# Edits to a minibinder against tunicamycin resistance protein

Target, tunicamycin resistance protein: MIIWINGPFGAGKTALAERLRDRRSKSLIFDPEEIGFVVKETVPMPASGDYQDLPLWRGLTIAAVREIRRNYSQDIIIPMTLVHPDYLTEILDGTRRIDNQLLHIFLTLNEDLLRHRIVNQTMHPDPNRNAEIREWRLANVARCLAARERLPCTTRVLDSGAYTSDELAAMVLDGIDGRT

Starting binder: GEERARELVRFLHSRTARPGSISLGNLTKVLIEAWADYSAEVGMGDSPDYQRLARYLKALLPLAIEELAKAAAQ

The two are predicted to dock like this:
């Protein structure tokens, strides 16, 4: 099975991924943002500065999921913000062709709480890079939260402001019925 | 250059060192194979940008192995 944990930056995607991994033996966390960091070093970024706008990042992400599925029997947990509706459709369709047991989760929460979480996060060990990432995430809060209104009908929306990561993990696993 | 690649490897290691994450070495191998598959699928294997990314990924692998070996010795 593949579990894609979506939502705004700072919504608690990584924490939920870790709680699911702790409760679900034979699972593997893969973060497609790591592909983004490699791409940034080797190809020109679009004017937006967002590597998600590059067809090669979207295609490489799907190809990486395929390669992981070929080499690992574990469930794949993917904590990644992916809110552009066309890119979300492209990647979820590509992922479902690899493993048809795809669960798409979208974490949402109160905007002020989300902004507070972002300002208190450390995302990079270099303070200058950390400040750049923070400002970018803050600039995208409204757009990422608004993406809730355009999600696929099969998406499970969860309130990460109202529930702890342990509670969210229990809710997700109850919906799966203990599958591995 | 090589120093930027080492900085990236150290950064990727810090992200992948969490329990249950794909290891830095396995992530690097996955990306090499995934890139080969993707570039063949889209027919862009001769593009200078795609060739540069392919060479960069292949150069990351020995650096990733070296980084893991240093971490294991500490």
């Amino acid at each position: 099975m593949i579990i894609w944990i979506n939502g705004p930056f700072g919504a608690g995607k990584t924490a939920l991924a870790e709680r699911l991994r702790d409760r679900r033996s034979k699972s593997l966390i893969f973060d497609p943002e790591e592909i983004g960091f490699v791409v940034k070093e080797t190809v020109p970024m679009p004017a937006s500065g967002d590597y998600q706008d590059l067809p090669l990042w979207r295609g490489l992400t799907i190809a990486a999921v395929r390669e992981i599925r070929r080499n690992y029997s574990q469930d794949i947990i993917i904590p990644m913000t992916l809110v552009h509706p066309d890119y979300l459709t492209e990647i979820l369709d590509g992922t479902r062709r690899i493993d048809n047991q795809l669960l798409h989760i979208f974490l949402t929460l109160n905007e002020d709480l989300l902004r507070h979480r972002i300002v208190n996060q450390t995302m990079h060990p270099d303070p200058n890079r950390n400040a750049e990432i923070r400002e970018w995430r803050l600039a995208n809060v409204a757009r990422c939260l608004a993406a809730r209104e355009r999600l696929p009908c099969t998406t499970r929306v969860l309130d990460s402001g109202a529930y702890t990561s342990d509670e969210l993990a229990a809710m997700v696993l109850d919906g799966i019925d203990g599958r591995t | 250059g090589e120093e930027r690649a080492r900085e990236l490897v150290r950064f990727l290691h810090s992200r992948t060192a969490r329990p249950g994450s794909i290891s830095l070495g396995n992530l690097t191998k996955v990306l090499i194979e995934a890139w080969a598959d993707y570039s063949a699928e889209v027919g862009m294997g001769d593009s200078p940008d795609y060739q540069r990314l392919a060479r960069y990924l292949k150069a990351l692998l020995p650096l990733a192995i070296e980084e893991l070996a240093k971490a294991a010795a500490q």

All structures here were computer models of the complex, and all binding outcomes were predictions rather than measurements.

## Y56N

The binder's Tyr56, in helix 3, lay against the target's Val38, Glu41 and Thr42. Changing it to asparagine loosened the predicted grip. Asn56 reached only Thr42, so the short polar side chain probably left uncovered a surface that the ring had buried. The starting binder remained the working design.

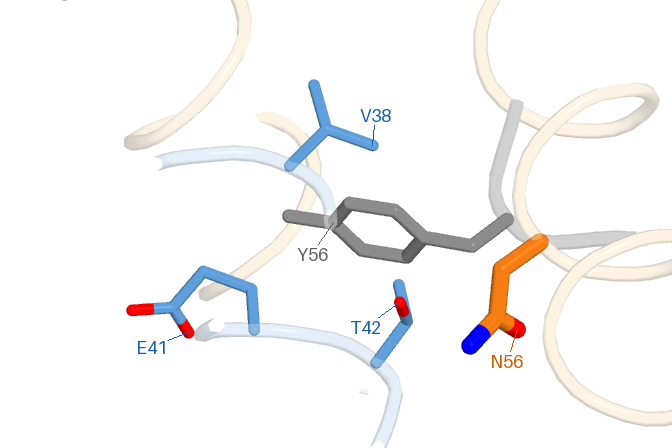
Y56N beside target Val38, Glu41 and Thr42, with the old side chain gray, the new one orange and target residues blue. Dashes in these pictures mark polar contacts in a single prediction; a bond that most other predictions lack is treated as absent in the text.

## E33K

In binder helix 2, Glu33 rested against the target's Glu67, pairing two negative charges. Lysine, placed there, shifted predicted binding favorably. Lys33 kept the Glu67 contact, though it lay near the target's positive Arg70. Relief of the acid-to-acid repulsion probably outweighed that new pairing of like charges. E33K entered the working design.

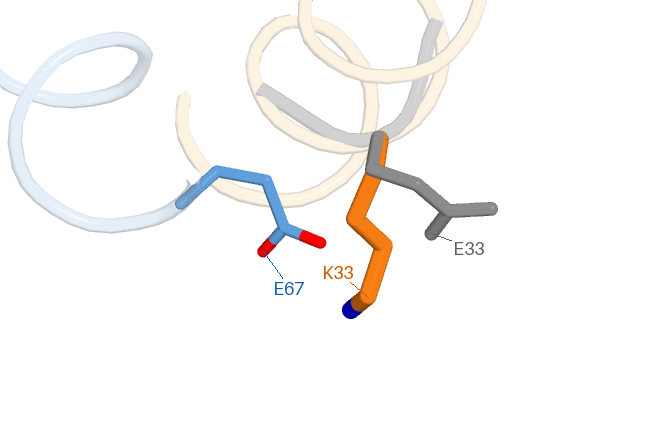
E33K beside target Glu67.

## L8F

Leu8, in binder helix 1, touched the target's Phe37 and Val38. Relative to the working design, phenylalanine here made a far poorer predicted binder. Phe8 kept both contacts and reached Glu41, but the binder's Arg15 lost its salt bridge to target Glu34. The larger ring may have nudged the helix out of place. Leu8 stayed.

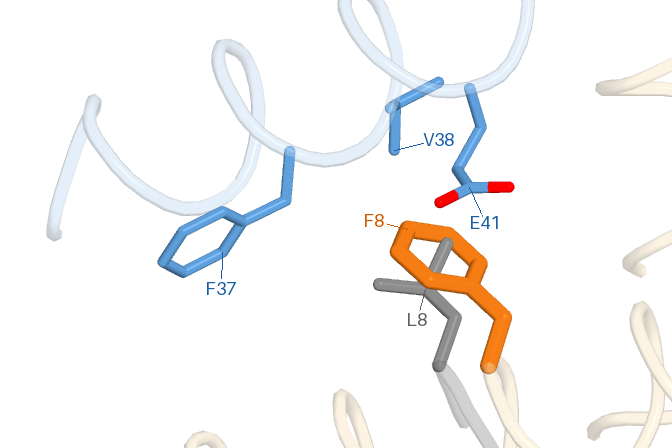
L8F beside target Phe37, Val38 and Glu41.

## Y56H

Histidine replaced the binder's Tyr56, which spanned target Val38, Glu41 and Thr42. The computed affinity was compromised. Like asparagine, His56 touched only Thr42, suggesting that a smaller, more polar ring could not cover this patch. Tyrosine was retained.

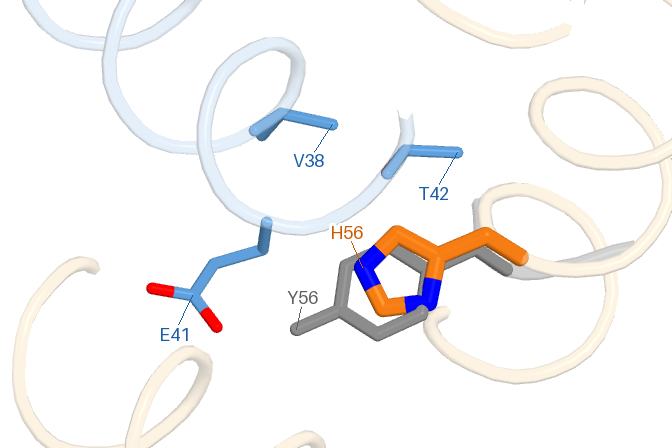
Y56H beside target Val38, Glu41 and Thr42.

## D49V

Asp49, in binder helix 3, had no consistent contact with the target. Changing it to valine tightened the modelled grip. Val49 only grazed the target's Val43 and Leu56, while binder Thr16 gained a contact with target Glu34. Removing a charge beside nonpolar residues may have helped, but such faint contacts did not fully explain the gain. D49V joined E33K in the working design.

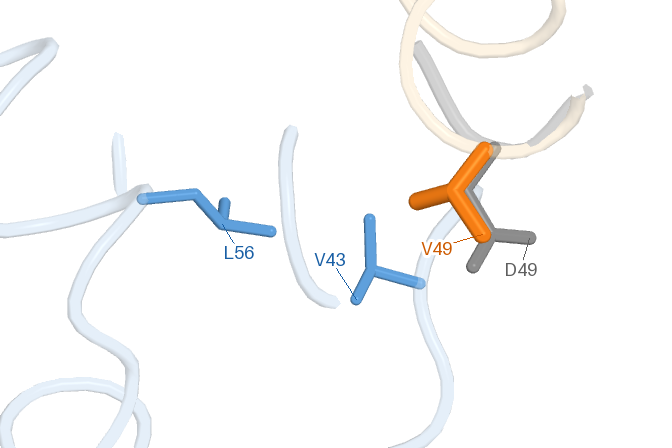
D49V beside target Val43 and Leu56.

## A34V

The binder's Ala34, in helix 2, sat against the target's helical Ala63 and Ala64. Valine at this position shifted predicted binding sharply for the worse. Val34 touched Ala63 and Glu67 but lost Ala64. Nearby, binder Asp37 lost its salt bridge to target Arg70, and binder Tyr38 left target Leu56. The branched side chain probably wedged the helices apart, and the edit was dropped.

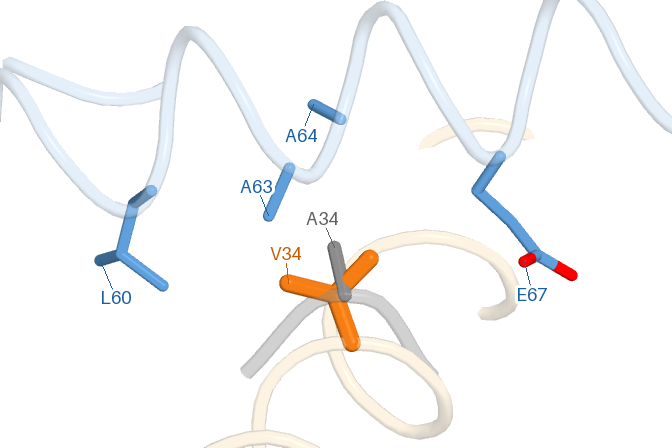
A34V beside target Leu60, Ala63, Ala64 and Glu67.

## I22E

Ile22, in a binder loop, contacted the target's Leu28 and Ile68 and formed a backbone hydrogen bond with Ile29 on a target strand. Glutamate here made the variant a much poorer predicted binder than the working design. The model could not place it reliably on the target, so its contacts were unknown. Burying a charge among nonpolar side chains was the likely cost. Ile22 stayed.

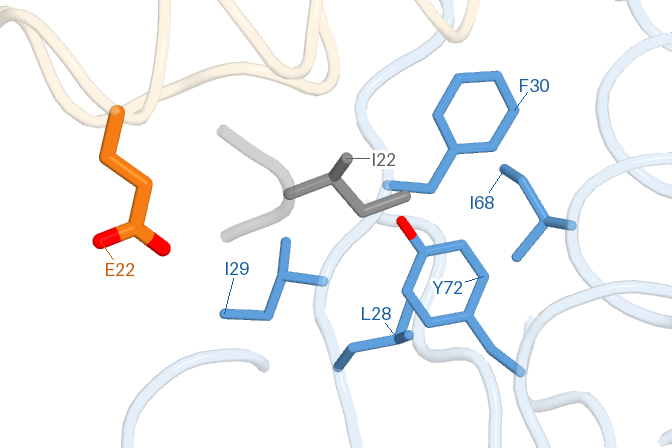
I22E laid onto the earlier design's pose, beside target Leu28, Ile29, Phe30, Ile68 and Tyr72.

## L53I

Leu53, in binder helix 3, leaned on the target's Thr42. With isoleucine introduced, the expected affinity was roughly conserved. Ile53 met target Val43 instead, apparently trading one modest contact for another. The edit was not carried forward.

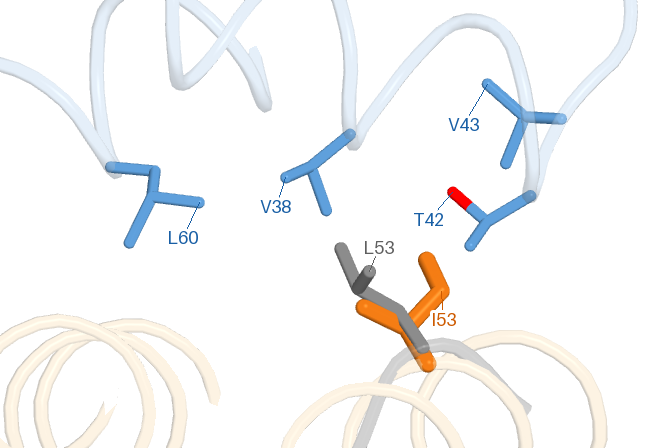
L53I beside target Val38, Thr42, Val43 and Leu60.

## L57F

The binder's Leu57, also in helix 3, only brushed target Val38. Exchanging it for phenylalanine loosened the predicted grip. Phe57 pressed against target Val38 and Leu60, but binder Arg4 and Tyr56 both lost packing with target Glu41. The ring seemed to win its contacts by displacing others. Leucine was kept.

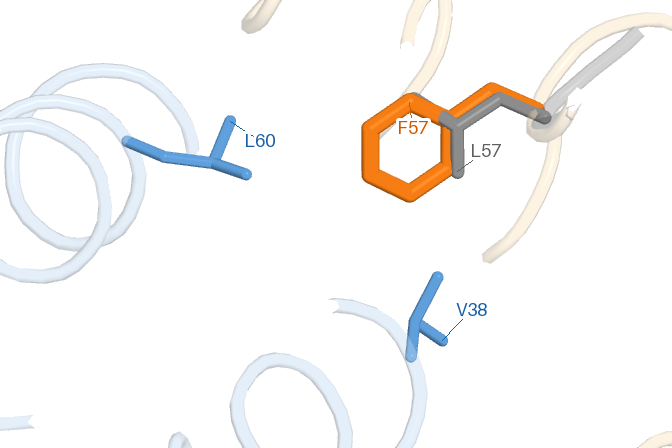
L57F beside target Val38 and Leu60.

## Y56L

Leucine took the place of binder Tyr56 over the target's Val38, Glu41 and Thr42. Modelled binding shifted strongly and unfavorably. Leu56 merely skimmed those residues, and binder Leu8 and Leu60 lost contact with target Val38. Together with the asparagine and histidine variants, this suggested that the site needed tyrosine's reach and breadth, which hydrophobicity alone could not supply. Tyr56 stayed.

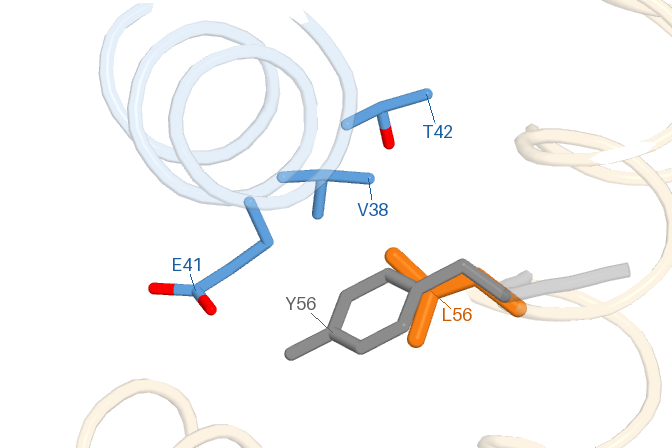
Y56L beside target Val38, Glu41 and Thr42.

## I22V

The binder's loop residue Ile22, which touched target Leu28 and Ile68 and hydrogen-bonded to the Ile29 backbone, was shortened to valine. The variant was predicted to bind about as well as the working design. Val22 kept Leu28 and met target Tyr72, but lost Ile68 and the hydrogen bond. Set beside I22E, this suggested that nonpolar character mattered more than exact size. Isoleucine was retained.

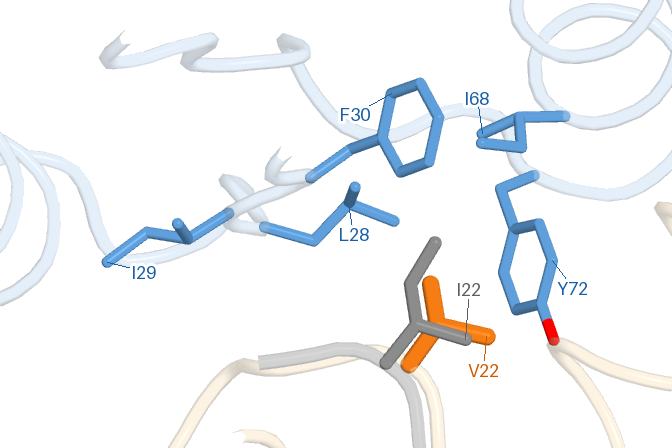
I22V beside target Leu28, Ile29, Phe30, Ile68 and Tyr72.

## F11V

Phe11, in binder helix 1, lay against the target's Phe37 and His124. Introducing valine left the computed affinity about the same. Val11 held Phe37 and gave up His124, so the ring's reach to that target loop appeared dispensable. The working design was unchanged.

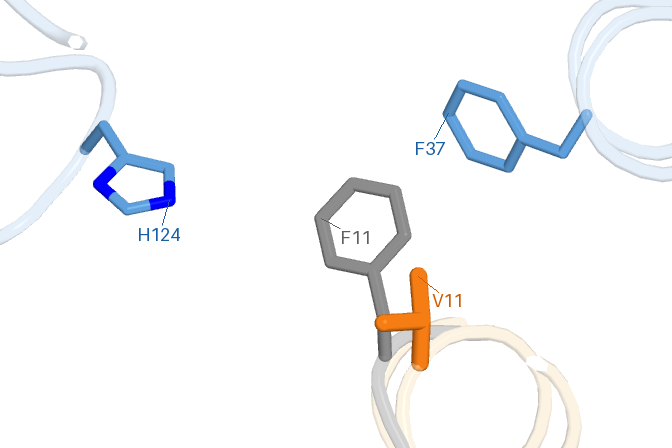
F11V beside target Phe37 and His124.

## R52Q

In the working design, Arg52 of binder helix 3 made only glancing contact with target Glu41 and Thr42. Changing it to glutamine kept the predicted grip much as it was. Gln52 still grazed Thr42, and the lost charge had probably contributed little. The edit was not adopted.

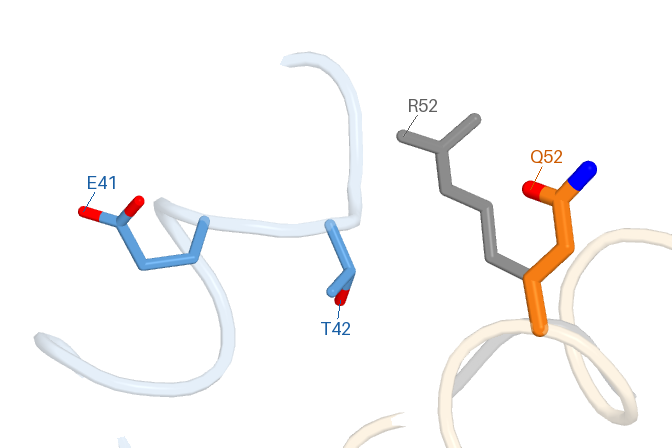
R52Q beside target Glu41 and Thr42.

## S21Y

Ser21, in the binder's loop, lightly touched target Ile29. Tyrosine, placed there, shifted predicted binding favorably. Tyr21 lay across the target's Ile29 and Glu18 and hydrogen-bonded to Glu18, while neighboring binder Ile22 gained target Phe30. The ring probably covered surface that serine could not reach, with its hydroxyl suiting the acid. S21Y entered the working design.

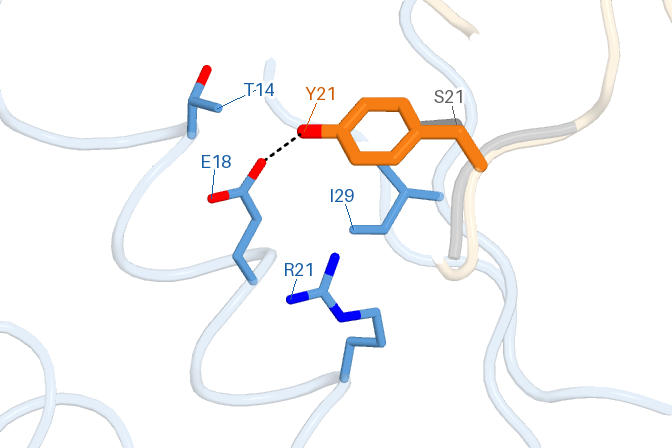
S21Y beside target Thr14, Glu18, Arg21 and Ile29.

## A34L

Leucine replaced binder Ala34, which faced the target's Ala63 and Ala64. Relative to the working design, this made a far poorer predicted binder. Leu34 kept those contacts and added target Leu60 and Glu67. Along the same helix, however, binder Leu27, Val30 and Trp35 lost target Phe30, Ile68 and Leu56, respectively. As with valine, the extra bulk probably kept helix 2 from seating closely. Ala34 stayed.

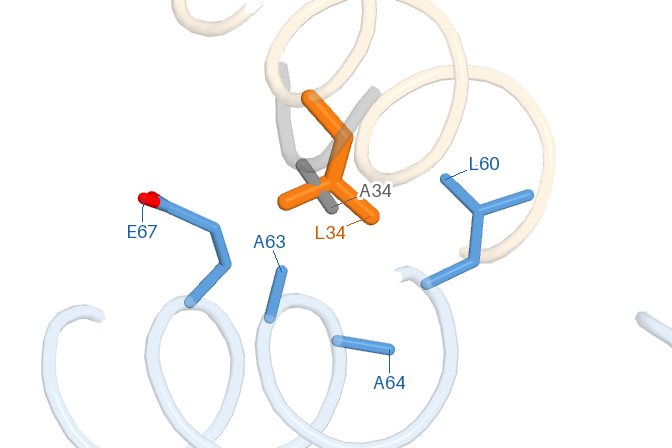
A34L beside target Leu60, Ala63, Ala64 and Glu67.

## E33K + D49V + S21Y

The best design overall carried these edits. Its interface was modelled with confidence, and it was predicted to bind far better than the starting binder.

Final binder: GEERARELVRFLHSRTARPGYISLGNLTKVLIKAWADYSAEVGMGDSPVYQRLARYLKALLPLAIEELAKAAAQ

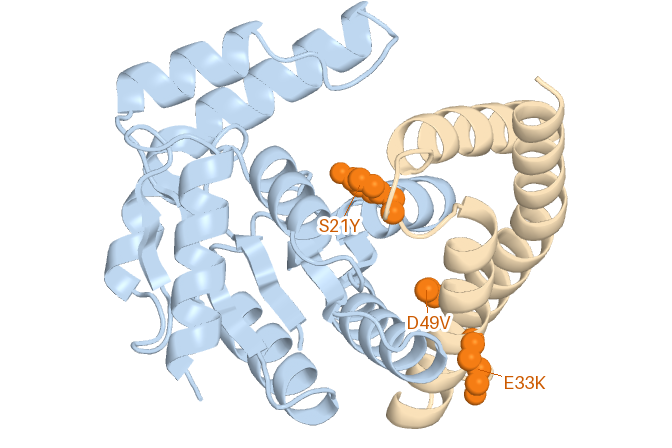
The whole final complex, with the target pale blue, the binder pale orange and side chains that differ from the start as orange spheres.

## What the predictions favored

The predictions favored a closely fitted nonpolar core. On the binder, that meant a small alanine at 34 against the target's Ala63 and Ala64, a broad tyrosine at 56 over target Val38, Glu41 and Thr42, leucine at 8, and isoleucine or valine at 22 against target Leu28. At the edges, they favored tyrosine at 21 beside target Glu18, lysine over glutamate at 33 beside target Glu67, and valine over aspartate at 49. Binder positions 11, 52 and 53 tolerated the replacements tried.

The final model also held salt bridges from binder Arg4, Arg15 and Arg18 to target acids, and nonpolar contacts from binder Leu27, Val30, Leu31, Trp35 and Tyr38, though no variant tested these positions.

The changes to avoid were extra bulk at binder positions 8, 34 and 57, a smaller side chain at 56, and an acid at 22. Where the fit was already close, a larger residue gained contacts of its own while others were lost, and predicted binding fell.